User: My target is an ABM domain-containing protein from the leotiomyceta fungi, possibly just one domain of it.

Target sequence: MASLHITWHFAPEHVPTFYEALRPLHEKLVQEKECLYFNVYDIMQQPGVVRLVEIWDCDMKWMAEVQSKKDYYAPFFEATKKISLQPQNIEFMKGVGEFRFMRL

Starting minibinder, 80 residues: SPADPAYQFAFVFRQHSAPSPEELEAMLENYLENEKPKILAEMNEEEREEFLAVLEEVVAEAREDIEEKKRRERARRRGQ

Co-folded model of the target and the binder:
């Protein structure tokens, strides 16, 4: 299982532009059977900071060799680079299964 | 898996906004100089062998990607 956070830093007025770029990526990502969770957050105490949380039912080999090479990422990356105040940050996380819970 | 740090780098390398060949070279050089030694320091010999084998393949692919971008830039300049 692959779990990651991605954090971007934008001027607050550019966050809507980020969401427009994200929309077509989101449509493709949620169709991938390996995608278990996808959610996006505005960081309330840090206007302009946006965090994406992803959980995938695959290993990092699959993520690197197959998923990361999907063509539908490129327009999203081009749009986010134009408005980013600093490089995006990607954090890989290991879930602690003892504490995992979600109420649907 | 001991190879996961190499796959994590490969993922980050491809998930980066369409950077220049020079930015990609800097990312690769920084990883090899600063991150690789820290990762190896936490591994036993068997883990190192597994990690290094995958990293070698990841680095070779990254270098090919950088060269392809350089070739495209040279071709674009000649077309001017």
């Amino acid at each position: 299982m692959a779990s990651l956070h991605i954090t971007w830093h934008f001027a607050p007025e550019h966050v809507p532009t980020f969401y427009e770029a994200l929309r077509p990526l989101h449509e493709k990502l949620v169709q991938e059977k390996e995608c278990l969770y996808f959610n996006v957050y505005d960081i309330m105490q840090q206007p302009g900071v946006v965090r994406l949380v992803e959980i995938w039912d695959c290993d990092m080999k699959w993520m690197a060799e197959v998923q990361s090479k999907k063509d539908y990422y490129a327009p999203f990356f081009e749009a986010t680079k134009k408005i980013s105040l600093q490089p995006q940050n990607i954090e890989f996380m290991k879930g602690v299964g003892e504490f995992r819970f979600m109420r649907l | 898996s001991p190879a996961d740090p190499a796959y994590q780098f490969a993922f980050v390398f491809r998930q980066h906004s369409a950077p220049s060949p020079e930015e990609l070279e800097a990312m690769l050089e920084n990883y090899l100089e600063n991150e690789k030694p820290k990762i190896l320091a936490e591994m036993n010999e068997e883990e190192r062998e597994e990690f290094l084998a995958v990293l070698e393949e990841v680095v070779a692919e990254a270098r090919e990607d950088i060269e392809e971008k350089k070739r495209r830039e040279r071709a674009r300049r000649r077309g001017q």

What is the site like?

Model: The target offers a helical stretch from Met60 to Lys69, further helical residues including Phe77 and Lys81, strand residues Leu4, Ile90 and Phe92, and loop residues Pro87 and Gln88. The binder meets them mainly through its first helix. All structures and outcomes here are computed predictions, not measurements, and real binding may differ.

User: The first trial is R14P. The binder's Arg14, in helix 1, rests against the target's Ser68 and Lys69. How does the variant's affinity compare with the start?

Model: It is predicted to fall far short, with no reliable placement on the target. Proline lacks a backbone amide hydrogen and probably distorts the main interface helix. The starting sequence remains the working design, the one each mutation is made from.

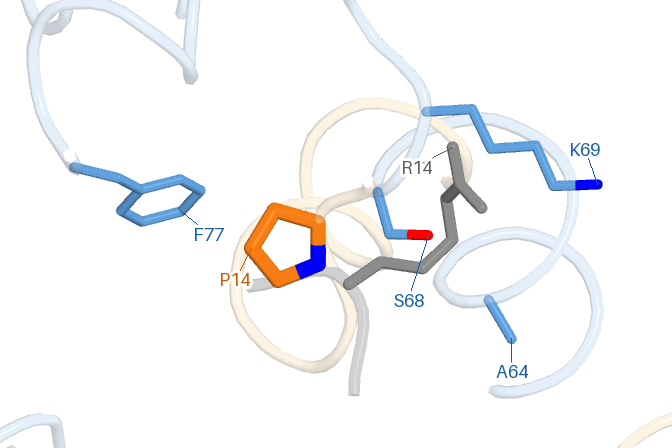
R14P overlaid on the earlier pose, with the old side chain gray, the new one orange, and target residues Ala64, Ser68, Lys69 and Phe77 blue. Dashes in these pictures mark polar contacts in a single prediction; the discussion ignores those that don't recur across predictions.

User: The binder's Phe11, also in helix 1, touches the target's Leu4, Met60, Met63, Ser68 and Phe92. Is F11L beneficial, detrimental or neutral?

Model: Severely detrimental in the prediction, so it is dropped. No trustworthy bound arrangement emerges. Leucine is hydrophobic too, but probably cannot fill this largely nonpolar pocket as the broad aromatic ring does.

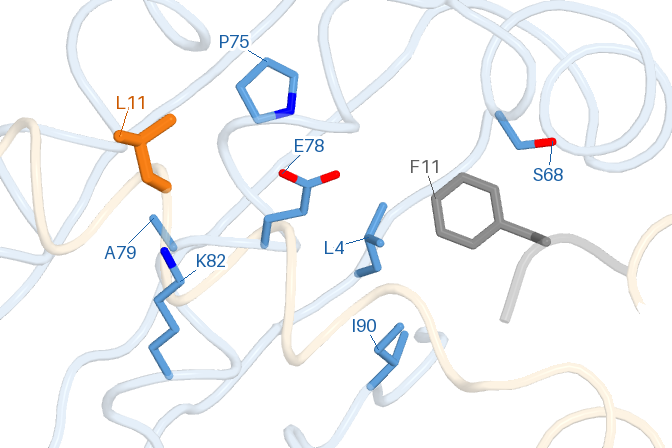
F11L overlaid on the earlier pose, with target residues including Leu4, Ser68 and Ile90.

User: Gln15 in binder helix 1 lies against the target's Tyr73 and Phe77 and makes a backbone hydrogen bond to Gln88. Does Q15M damage binding?

Model: It doesn't; predicted binding improves, and Q15M enters the working design. Met15 keeps those interactions and adds the target's Ser68, while the binder's Tyr7 loses contact with the target's Glu65. A flexible, nonpolar side chain may fit this aromatic patch better, at least in the present context.

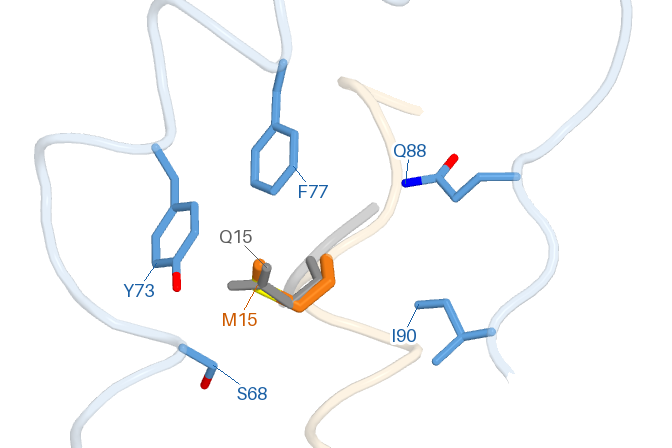
Q15M with target residues Ser68, Tyr73, Phe77, Gln88 and Ile90.

User: Ala10 in binder helix 1 only grazes the target's Ala64. What does A10R do to binding strength?

Model: Predicted strength decreases, so alanine stays. Arg10 makes fuller contact with Ala64, which doesn't explain the loss. Possibly a bulky positive side chain is unwelcome near the target's Lys69.

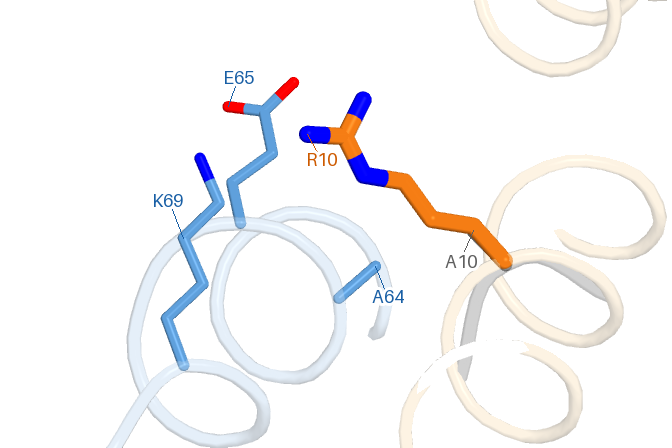
A10R with target residues Ala64, Glu65 and Lys69.

User: Pro19, in the binder's loop after helix 1, just brushes the target's Lys81. How does P19F compare with the working design in affinity?

Model: It is predicted to outperform it, and is carried forward with Q15M. Phe19 settles against the target's Lys81 and Pro87. Nearby binder residues adjust: Met15 reaches the target's Ile90, and Ala18 its Phe77 and Glu78, while Ser17 gives up the target's Phe77 and Lys81 and a hydrogen bond to Thr80. The gain may come from the ring covering proline and the lysine's hydrocarbon stem, from the repacking, or both.

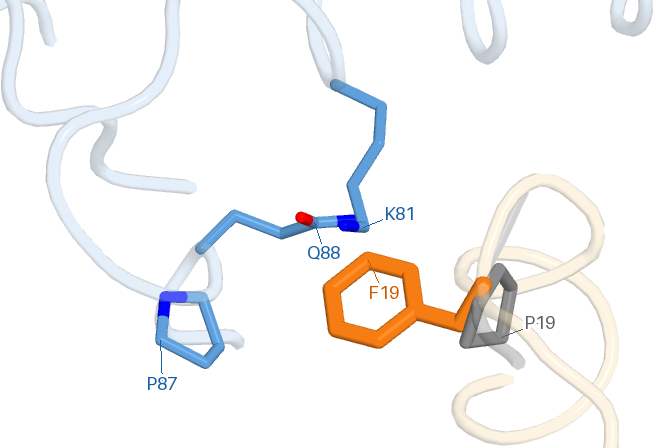
P19F with target residues Lys81, Pro87 and Gln88.

User: F19R replaces that binder ring lying on the target's Lys81 and Pro87. Beneficial, detrimental or neutral?

Model: Strongly detrimental, by prediction, and Phe19 stays. The variant cannot be placed with confidence. Arginine probably sacrifices nonpolar packing while bringing a positive charge close to Lys81.

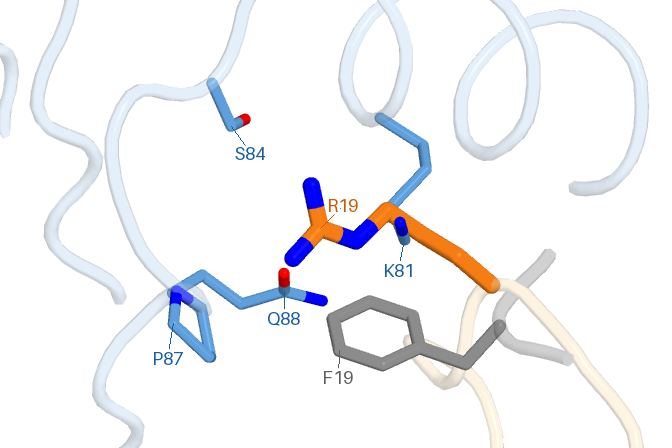
F19R overlaid on the earlier pose, with target residues Lys81, Ser84, Pro87 and Gln88.

User: The binder's Met15 now touches the target's Ser68, Phe77 and Ile90, with its backbone bond to Gln88. Does reverting it, M15Q, hurt binding?

Model: It doesn't; modelled binding is about stable. Gln15 loses Ser68 but keeps the rest. Methionine's earlier advantage seems to depend on context, fading once Phe19 is present. The working design keeps Met15.

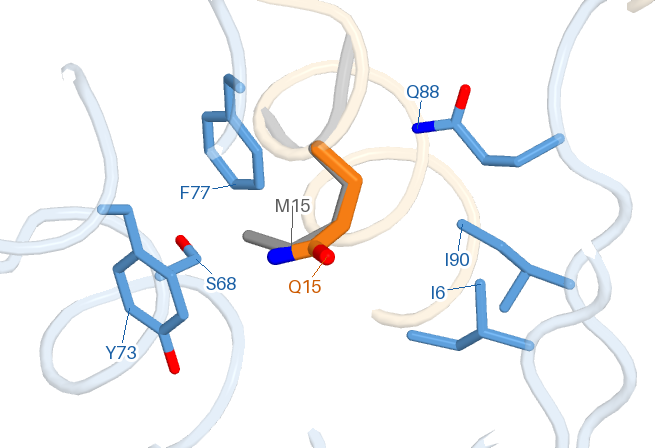
M15Q with target residues including Ser68, Phe77, Gln88 and Ile90.

User: Gln8 in binder helix 1 contacts the target's Met60 and Phe92. What is the impact of Q8N?

Model: Expected binding strength is essentially unaffected, so Gln8 stays. The shorter amide reaches both partners, suggesting that glutamine's full length is unnecessary.

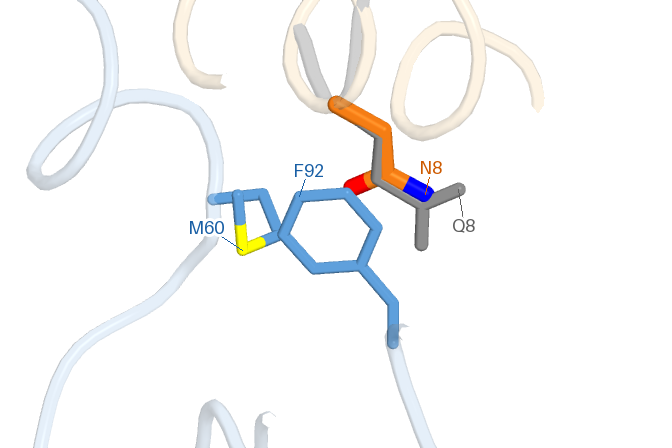
Q8N with target residues Met60 and Phe92.

User: Glu23 in binder helix 2 forms a salt bridge with the target's Lys81. How does E23Q compare with the working design?

Model: It matches it closely in predicted affinity and isn't adopted. Neutral Gln23 loses the bridge and hardly reaches Lys81. The pair probably contributes little, as is common where water competes for surface charges.

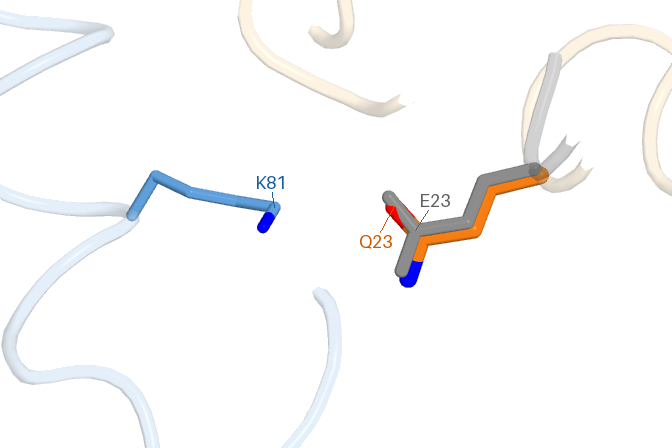
E23Q with target residue Lys81.

User: R14T returns to the binder's Arg14, which leans on the target's Ser68 and Lys69. Which label fits?

Model: Neutral, as computed, and Arg14 stays. Thr14 holds both contacts, and the binder's Phe11 gains the target's Ala64. This supports the idea that proline's problem is the backbone, more than the loss of arginine.

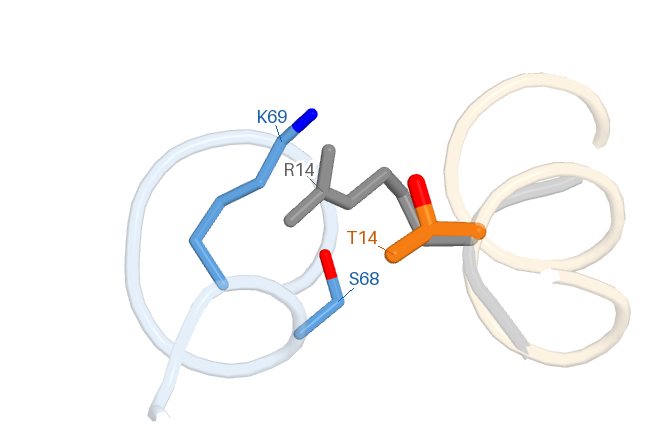
R14T with target residues Ser68 and Lys69.

User: Does Q8I, at the binder glutamine beside the target's Met60 and Phe92, damage binding?

Model: It doesn't; predicted binding holds steady, and the working design is unchanged. Ile8 touches both, though the binder's Phe11 loses Met60. Extra hydrophobicity here seems to bring no net benefit.

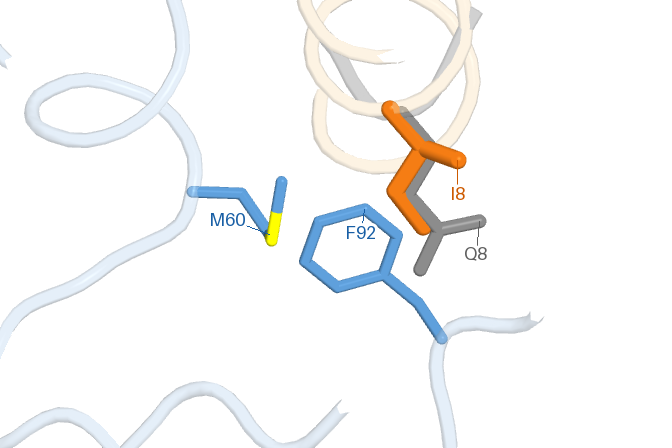
Q8I with target residues Met60 and Phe92.

User: Q8E puts a negative charge at that binder position, next to the target's Met60 and Phe92. What happens to binding strength?

Model: It is predicted to stay about level, so Gln8 remains. Glu8 keeps both contacts, while the binder's Asp4 loses Met60. Perhaps the side chain's carbons do the packing and its charged tip faces water.

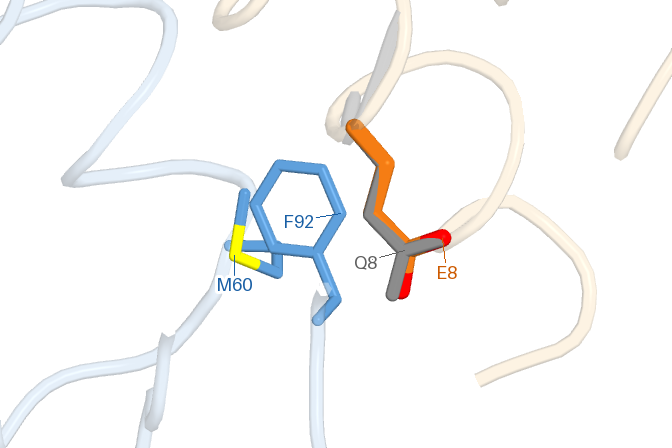
Q8E with target residues Met60 and Phe92.

User: R14Y puts a ring where the binder's arginine meets the target's Ser68 and Lys69. How does its affinity compare?

Model: The prediction closely matches the working design, which keeps Arg14. Tyr14 has the same partners, so this position apparently needs neither a charge nor one particular shape.

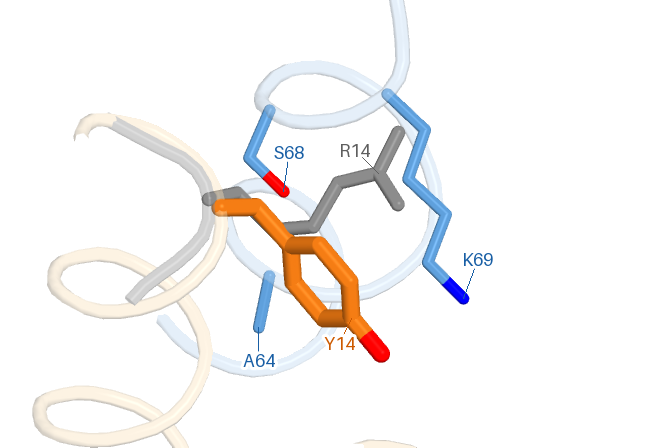
R14Y with target residues Ala64, Ser68 and Lys69.

User: Asp4, early in binder helix 1, touches the target's Met60. Is D4E beneficial, detrimental or neutral?

Model: Neutral in the prediction, and not retained. Glu4 still meets Met60; the extra carbon preserves the charge and finds no new partner.

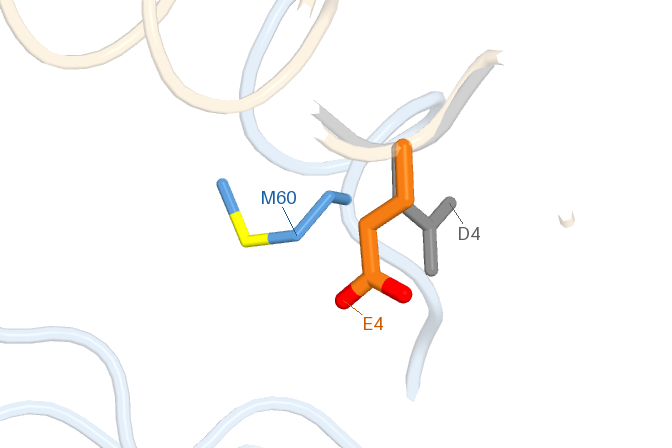
D4E with target residue Met60.

User: Tyr7 in binder helix 1 lies along the target's Met60, Lys61 and Ala64. Does Y7F harm binding?

Model: It doesn't; computed binding is stable, and Tyr7 stays. Phe7 covers the same residues, suggesting that the ring provides the contact and the hydroxyl is dispensable.

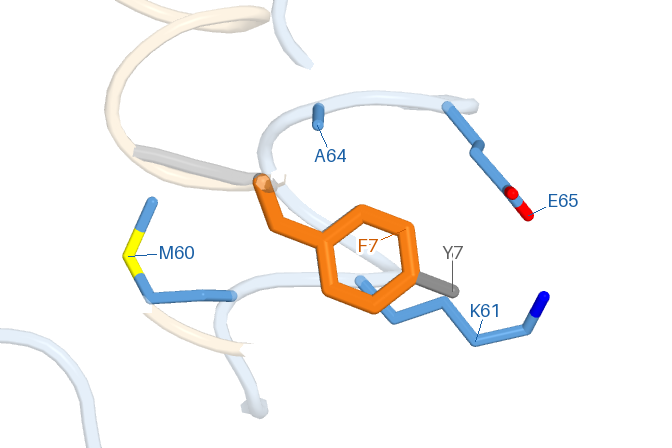
Y7F with target residues Met60, Lys61, Ala64 and Glu65.

User: How does Q8M, replacing the binder glutamine against the target's Met60 and Phe92, affect binding strength?

Model: Modelled strength is much the same, so it isn't kept. Met8 retains both partners and, as with isoleucine, the binder's Phe11 loses Met60. The position appears tolerant of quite different chemistries.

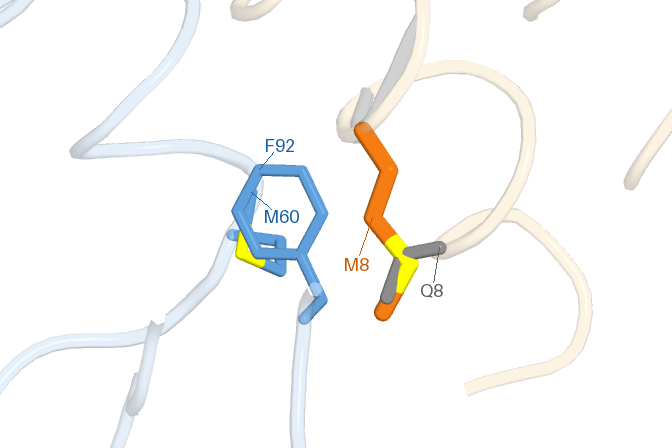
Q8M with target residues Met60 and Phe92.

User: F11D changes the binder ring that sits among the target's Leu4, Met60, Met63, Ser68 and Phe92. How does it compare with the working design?

Model: Its predicted affinity falls far short, and Phe11 stays. Asp11 touches the target's Met63, Ala64 and Phe92 and hydrogen bonds to Ser68 and the Ala64 backbone, but loses Leu4 and Met60. The binder's Arg14 gains a hydrogen bond to the target's Ser68 yet approaches the like charge of Lys69. The binder's Met15 and Ala18 lose the target's Ser68 and Phe77, respectively. The new hydrogen bonds probably cannot repay removing the ring and placing a charge in a nonpolar pocket.

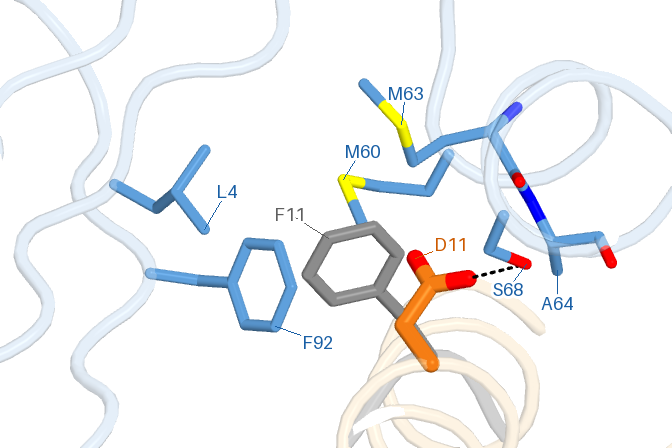
F11D with target residues Leu4, Met60, Met63, Ala64, Ser68 and Phe92.

User: Which design is best overall?

Model: The one carrying Q15M and P19F. It is predicted to bind far better than the start, with a confidently modelled interface.

Final sequence: SPADPAYQFAFVFRMHSAFSPEELEAMLENYLENEKPKILAEMNEEEREEFLAVLEEVVAEAREDIEEKKRRERARRRGQ

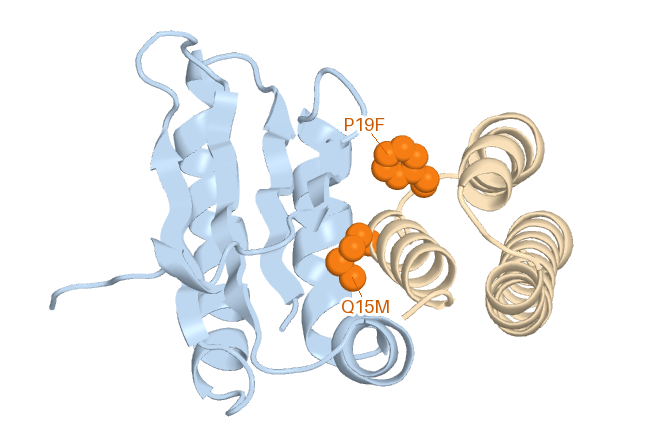
The whole final complex, with the target pale blue, the binder pale orange, and the Q15M and P19F side chains as orange spheres.

User: What does this target want from a binder?

Model: The predictions favor an intact first helix and two aromatic anchors: binder Phe11 in the pocket around the target's Leu4, Met60, Met63 and Phe92, and binder Phe19 against its Lys81 and Pro87. Between them, binder position 15 meets the target's Phe77 and Ile90 and makes a backbone hydrogen bond to Gln88; methionine or glutamine serves once Phe19 is present.

Binder positions 4, 7 and 23 accept the conservative mutations tried, and 8 and 14 accept varied side chains. The binder's Val12, His16, Ala18 and Glu61 also contact the target, but their preferences are untested. The predictions disfavor leucine or aspartate at binder position 11, proline at 14, and arginine at 10 or 19, both near target lysines.